The target was a bacterial YdhG-like domain-containing protein.

Target sequence: MEEENSPSQLIDARIEELNDWRGGTLALVRKLIKEADPDVVEEWKWRGVPVWSHAGIICTGETYKSVVKLTFAKGASLEDPASLFNSSLEGNTRRAIDIHEGEKIDEEALKGLIRAAMALNLSTRAGRSQKRSKSA

Starting minibinder sequence: GLSEEEIIAEGRRAFFEKVEKVREIEDIEDDKLRDKKLNKYYDAYPGFHEELLNLMTDEAVQREYRRYQKEKKQ

Every structure and outcome below was predicted by computation, and none was measured in a laboratory.

With Asp27Gln + Met56Val, the predicted affinity of the binder for the target fell. In the starting design, the first parent, Asp27 on helix 1 formed a salt bridge with target Arg47, and Met56 on helix 3 lay against target Trp46. The variant could not be placed reliably on the target. Removing the charge or shortening the hydrophobic side chain could each have been responsible, and neither substitution was kept.

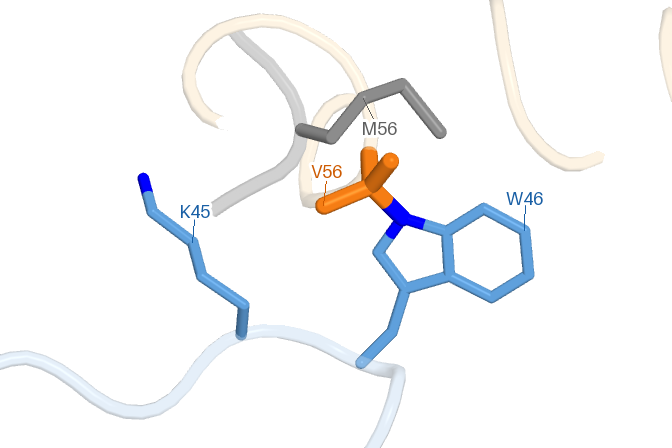
Binder Met56Val beside target Lys45 and Trp46, with the old side chain in gray, the new one in orange and target residues in blue. Dashes in these pictures mark polar contacts in a single prediction; the text follows the consensus of the predictions, so the two can differ.

When Leu53Pro was introduced into the parent, predicted binding was greatly weakened. Leu53, on helix 3, had rested against target Lys45, Ile57 and Thr60, and the variant had no dependable bound arrangement. Proline lacks a backbone amide hydrogen, so it probably distorted the helix as well as removing leucine's packing.

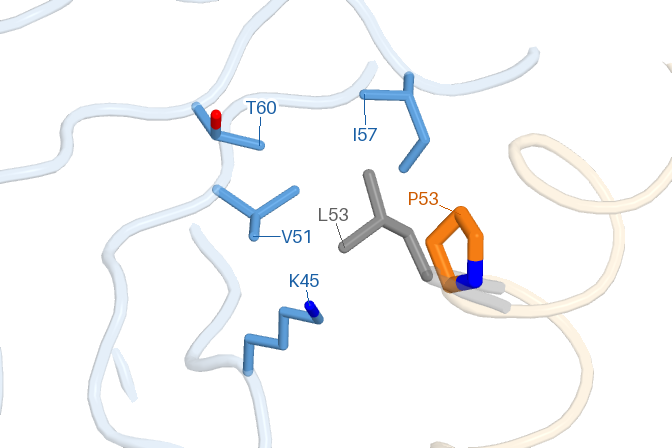
Leu53Pro, overlaid on the parent's pose, with target Lys45, Val51, Ile57 and Thr60.

Once His49Phe was made, binding was expected to increase relative to the parent. The histidine on helix 3 had touched target Ala73 and Arg94. Phenylalanine kept only the Ala73 contact, and binder Glu50 lost its salt bridge with target Lys74. The contacts therefore did not explain the gain, although a less polar ring may have suited the alanine better. This variant became the parent.

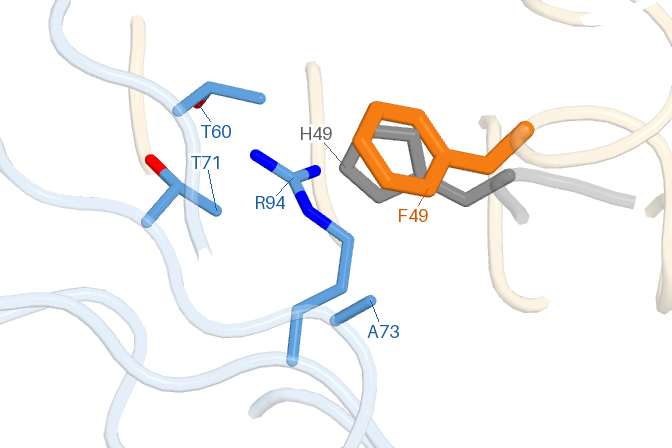
His49Phe with target Thr60, Thr71, Ala73 and Arg94.

According to the prediction, the Val19Ile + Leu53Met variant bound far worse than the parent. Ile19 on helix 1 still met target Trp46, and Met53 still met target Lys45 and Ile57. Binder Glu26 traded its salt bridge with target Arg47 for a hydrogen bond to target Tyr64, while binder Glu29 gained a bridge to target Lys65. These shifts offered no clear reason for so large a loss.

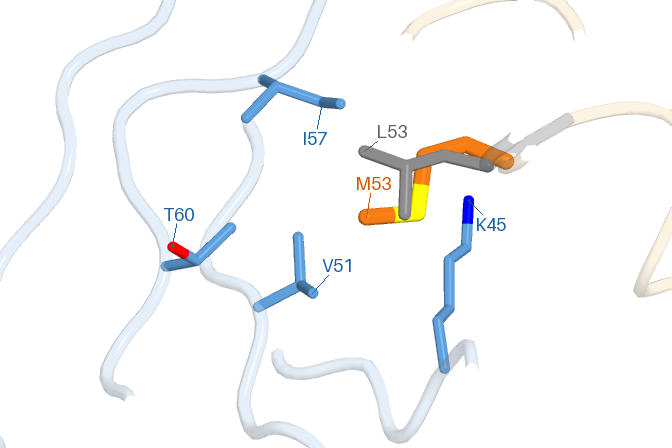
Leu53Met among target Lys45, Val51, Ile57 and Thr60.

Asn39Asp + Phe49Tyr was expected to improve binding, and both substitutions were carried forward. On helix 2, Asp39 preserved asparagine's hydrogen bond and packing with target Ser88, but turned a hydrogen bond with target Arg94 into a salt bridge. Tyr49 reached target Thr71 and Arg94 in addition to Ala73. An acid and an aromatic ring both suit an arginine, so either could have contributed.

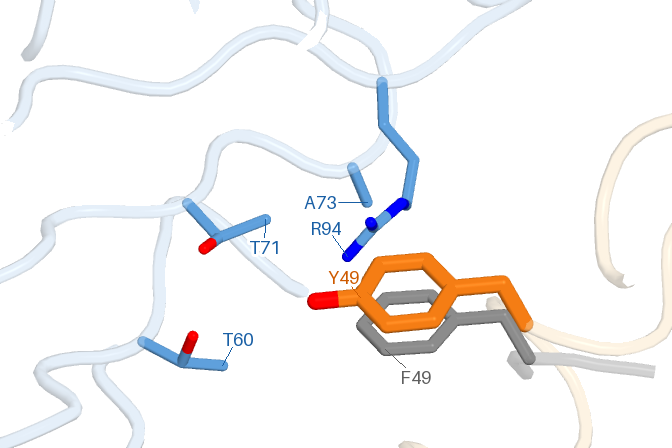
Phe49Tyr facing target Thr60, Thr71, Ala73 and Arg94.

With Asp31Trp + Met56Tyr, the modelled complex seemed much more loosely bound. Asp31 on helix 2 had only grazed target Tyr64, Ser66 and Val67, whereas Met56 had packed against target Trp46. No trustworthy pose emerged. The bulky rings may have crowded the interface, but their effects could not be separated.

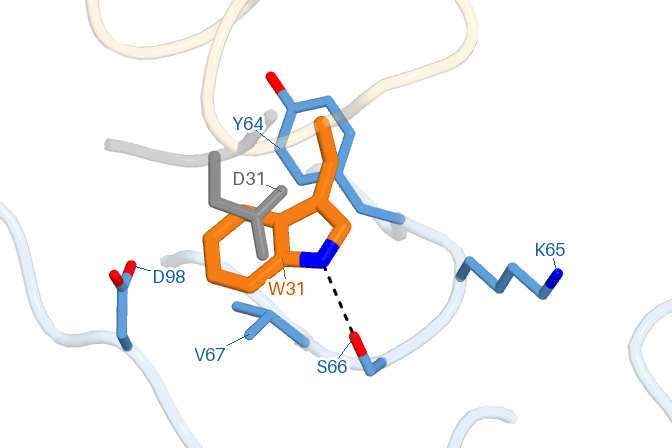
Asp31Trp near target Tyr64, Lys65, Ser66, Val67 and Asp98.

With Asp35Tyr + Tyr49Gly, the computed affinity fell sharply. Asp35 on helix 2 had made a salt bridge with target Lys69 and a hydrogen bond to target Ser87, and Tyr49 had covered target Thr71, Ala73 and Arg94. The variant's position on the target was uncertain. Plausible causes included the lost charge, the lost ring and glycine's tendency to loosen helices.

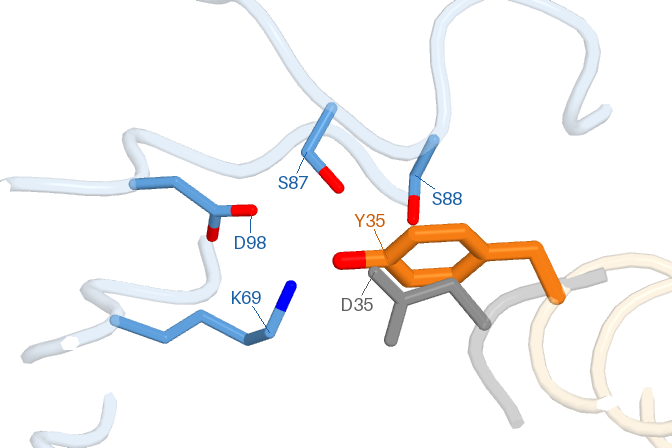
Asp35Tyr, overlaid on the parent's pose, with target Lys69, Ser87, Ser88 and Asp98.

When Asp31Ala + Leu52Ile was introduced, predicted binding was severely weakened. Ala31 made no consistent contact where aspartate had made faint ones. On helix 3, Leu52 had touched target Lys45 and Trp46, but isoleucine reached only the tryptophan. Binder Arg23 lost its packing and Asp27 its salt bridge with target Arg47, and binder Thr57 left target Glu43. This suggested a disturbance extending beyond the substituted positions.

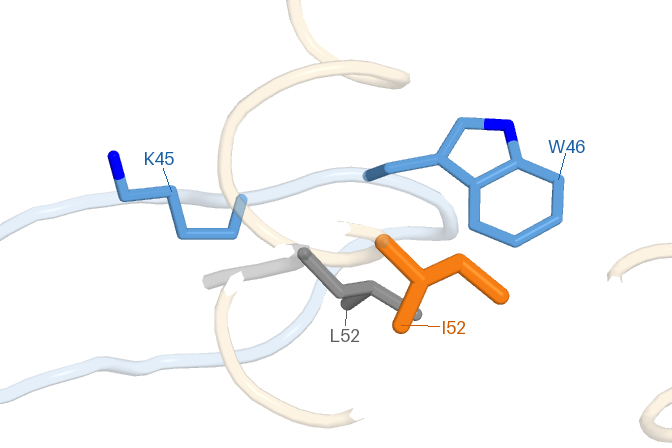
Leu52Ile beside target Lys45 and Trp46.

Once Tyr49Phe + Leu52Tyr was in place, binding was expected to stay about level, and the parent was retained. Phe49 kept the contacts with target Thr71, Ala73 and Arg94, so these did not require a hydroxyl. Tyr52 added a hydrogen bond to target Lys45 but left target Trp46. Binder Val19 also left that tryptophan as binder Arg23 reached it, and binder Glu50 met target Ile57. Gains and losses may have cancelled.

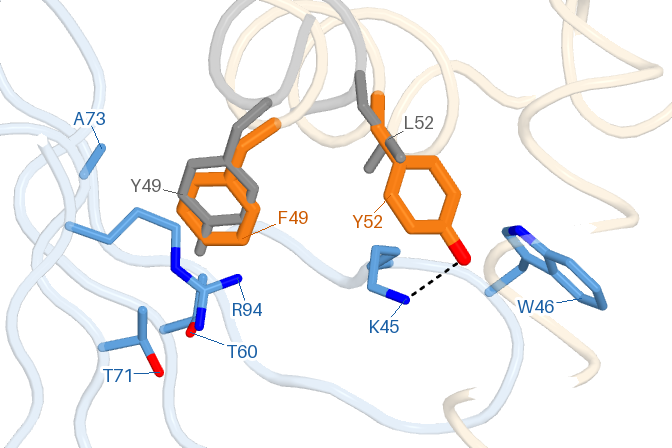
Tyr49Phe + Leu52Tyr with target Lys45, Trp46, Thr71, Ala73 and Arg94.

According to the prediction, the Asp27Pro variant bound worse than the parent. Proline only brushed target Arg47, where aspartate had formed a salt bridge. Binder Arg23 gained packing with target Trp46, but binder Arg34 approached the similarly charged target Lys69. The lost bridge was a likely cause, consistent with the earlier variant containing Asp27Gln, though proline may also have strained helix 1.

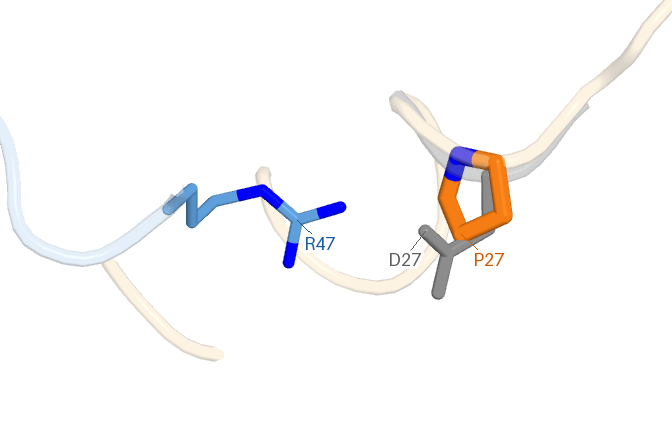
Asp27Pro next to target Arg47.

Arg23Trp + Asp35Glu was expected to weaken binding greatly. On helix 1, Trp23 lay against target Trp46 and Arg47, removing a like-charge pairing with that arginine but also a backbone hydrogen bond. The longer Glu35 bridged to both target Lys69 and Arg94, and its hydrogen bond moved from target Ser87 to Ser88. Meanwhile, binder Val19 lost target Trp46 and binder Tyr49 lost target Thr71. The larger side chains may have spoiled the fit despite the extra salt bridge.

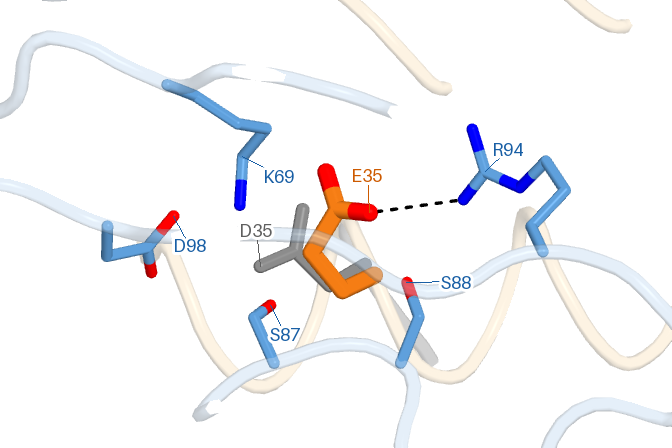
Asp35Glu among target Lys69, Ser87, Ser88, Arg94 and Asp98.

With Asp31Asn + Glu50Asp, the predicted complex seemed more loosely bound. Asn31 engaged more closely than aspartate had, hydrogen bonding to target Ser66 and touching target Val67. On helix 3, Asp50 lost glutamate's faint contacts with target Ala73 and Lys74. Binder Arg23 and Glu26 gained contacts with target Trp46, but binder Tyr49, Leu53 and Thr57 lost target Thr71, Thr60 and Glu43, respectively. Reduced packing along helix 3 may have outweighed the gains.

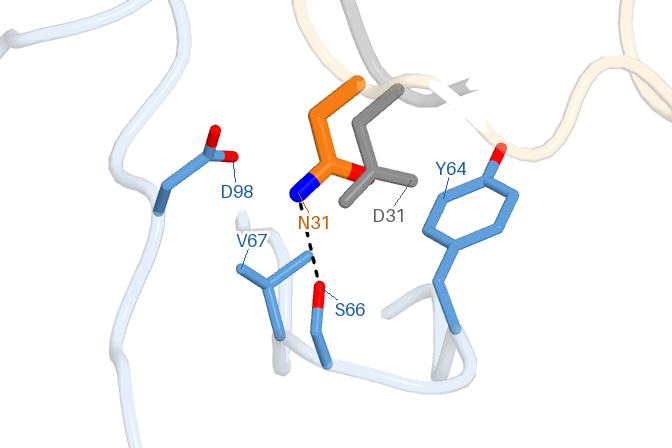
Asp31Asn near target Tyr64, Ser66, Val67 and Asp98.

With Glu26Asp + Thr57Val, the predicted affinity rose, and the variant became the parent. On helix 1, Glu26 had paired with target Lys45, whereas the shorter Asp26 bridged to target Arg47 and both touched and hydrogen bonded to target Tyr64. Val57 on helix 3 kept threonine's contacts with target Glu43 and Lys45 but lost Val51. The redirected acid was a plausible source of the gain, though it was not tested alone. Binder Tyr49 and Leu53 again lost target Thr71 and Thr60, so those contacts appeared dispensable.

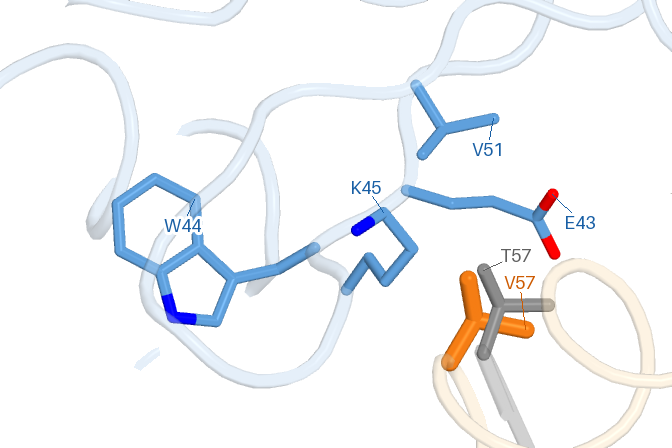
Thr57Val against target Glu43, Trp44, Lys45 and Val51.

When Asp35Gln was introduced into this parent, computed binding was weakened. Glutamine hydrogen bonded to target Lys69 and Ser88, replacing aspartate's salt bridge with Lys69 and hydrogen bond to Ser87. Neutralizing the position also removed a like-charge approach to target Asp98, but that relief apparently did not make up for losing the short acid's interactions.

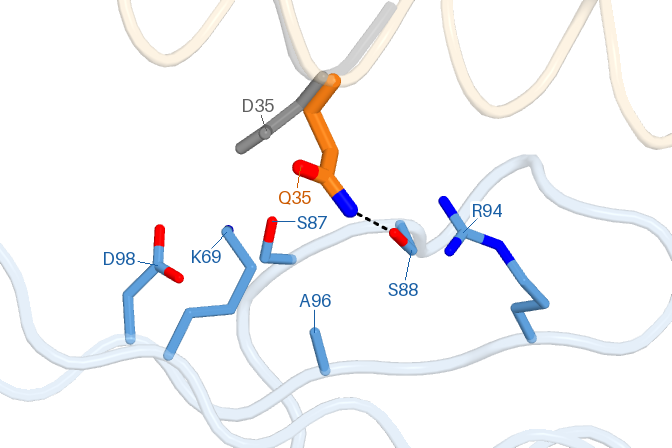
Asp35Gln with target Lys69, Ser87, Ser88, Arg94 and Asp98.

Once Val19Met + Asp26Val was made, binding was expected to remain roughly level, and the parent stood. Met19 maintained the contact with target Trp46. Val26 rested against target Arg47, giving up the salt bridge and the bond to target Tyr64. Binder Arg23 no longer sat against target Arg47, and binder Val22 reached target Trp46 as binder Leu52 left it. Reduced repulsion may have offset the losses, and an acid at position 26 seemed optional in this setting.

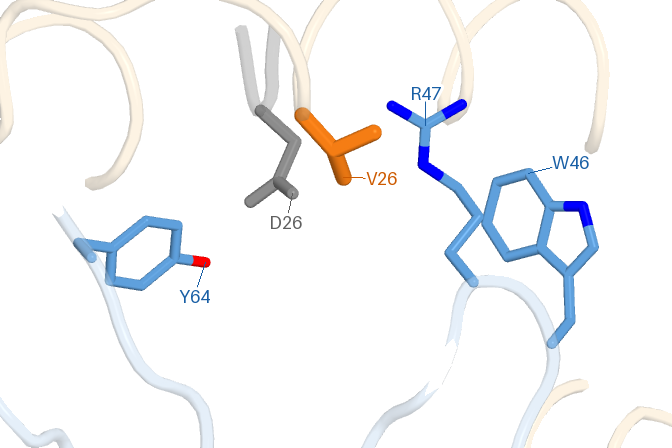
Asp26Val beside target Trp46, Arg47 and Tyr64.

According to the prediction, the Val57Met + Gln62Glu variant bound far worse than the parent. Met57 still touched target Glu43 and Lys45 and added a backbone hydrogen bond with the lysine. On helix 4, however, Glu62 lost glutamine's contact with target Trp46. That tryptophan also lost its packing with binder Tyr65 and its backbone hydrogen bond with binder Met56, though it gained binder Val22. A looser hold on it probably mattered, but neither substitution could be singled out.

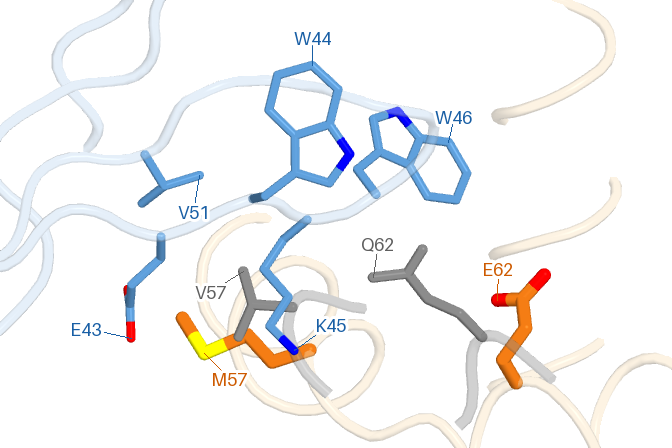
Val57Met + Gln62Glu with target Glu43, Trp44, Lys45, Trp46 and Val51.

Arg23Glu + Val57Thr was expected to improve binding, and both substitutions were kept. Arg23 had held a positive charge beside target Arg47. Glu23 formed a salt bridge there instead and hydrogen bonded to target Trp46, while still packing against both. The restored Thr57 recovered target Val51, binder Val22 reached target Trp46, and binder Asp26 gained packing with target Arg47. Replacing repulsion with attraction was the likeliest explanation, although the reversion could have contributed.

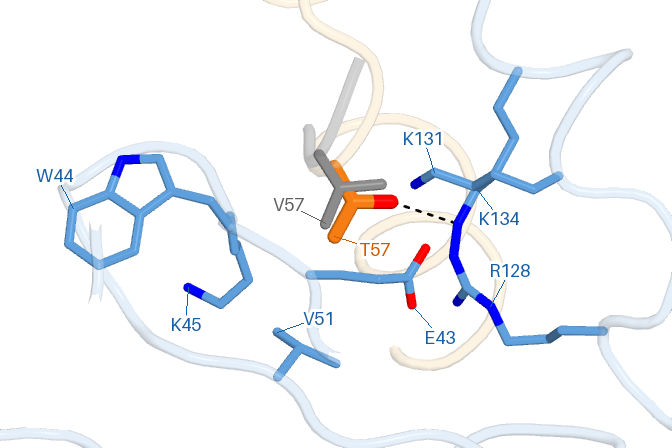
Val57Thr with target Glu43, Trp44, Lys45 and Val51, along with Arg128, Lys131 and Lys134.

This last variant was the best overall, with a confidently modelled interface and far better predicted binding than the starting design. Its net substitutions were Arg23Glu + Glu26Asp + Asn39Asp + His49Tyr.

Final binder sequence: GLSEEEIIAEGRRAFFEKVEKVEEIDDIEDDKLRDKKLDKYYDAYPGFYEELLNLMTDEAVQREYRRYQKEKKQ

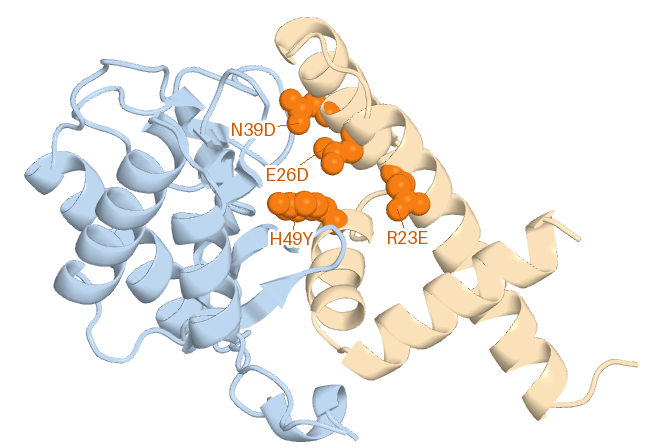
The whole final complex, with the target in pale blue, the binder in pale orange and the side chains that differ from the start as orange spheres.

Taken together, the predictions favored a binder that surrounded target Trp46 and offered acids to the target's basic side chains. Binder Val19, Val22, Glu23, Leu52, Met56, Gln62 and Tyr65 enclosed the tryptophan, while Leu53 and Thr57 lay against target Lys45 and its neighbors. Acids at binder positions 23, 26 and 27 met target Arg47, with position 26 appearing replaceable. Aspartate was the preferred residue at binder position 35, opposite target Lys69 and Ser87, as every variant with a replacement there fared worse. Around target Arg94 and Ala73, the favored designs carried aspartate at position 39 and phenylalanine or tyrosine at position 49.

The predictions argued against proline in the contacting helices and against neutralizing binder Asp27 or Asp35. Paired substitutions also suggested caution with replacing binder Met56 or Gln62, with isoleucine at position 52 or methionine at 53, and with tryptophan at 23 or 31. New hydrogen bonds or salt bridges did not by themselves signal better predicted binding, particularly when packing around target Trp46 was lost.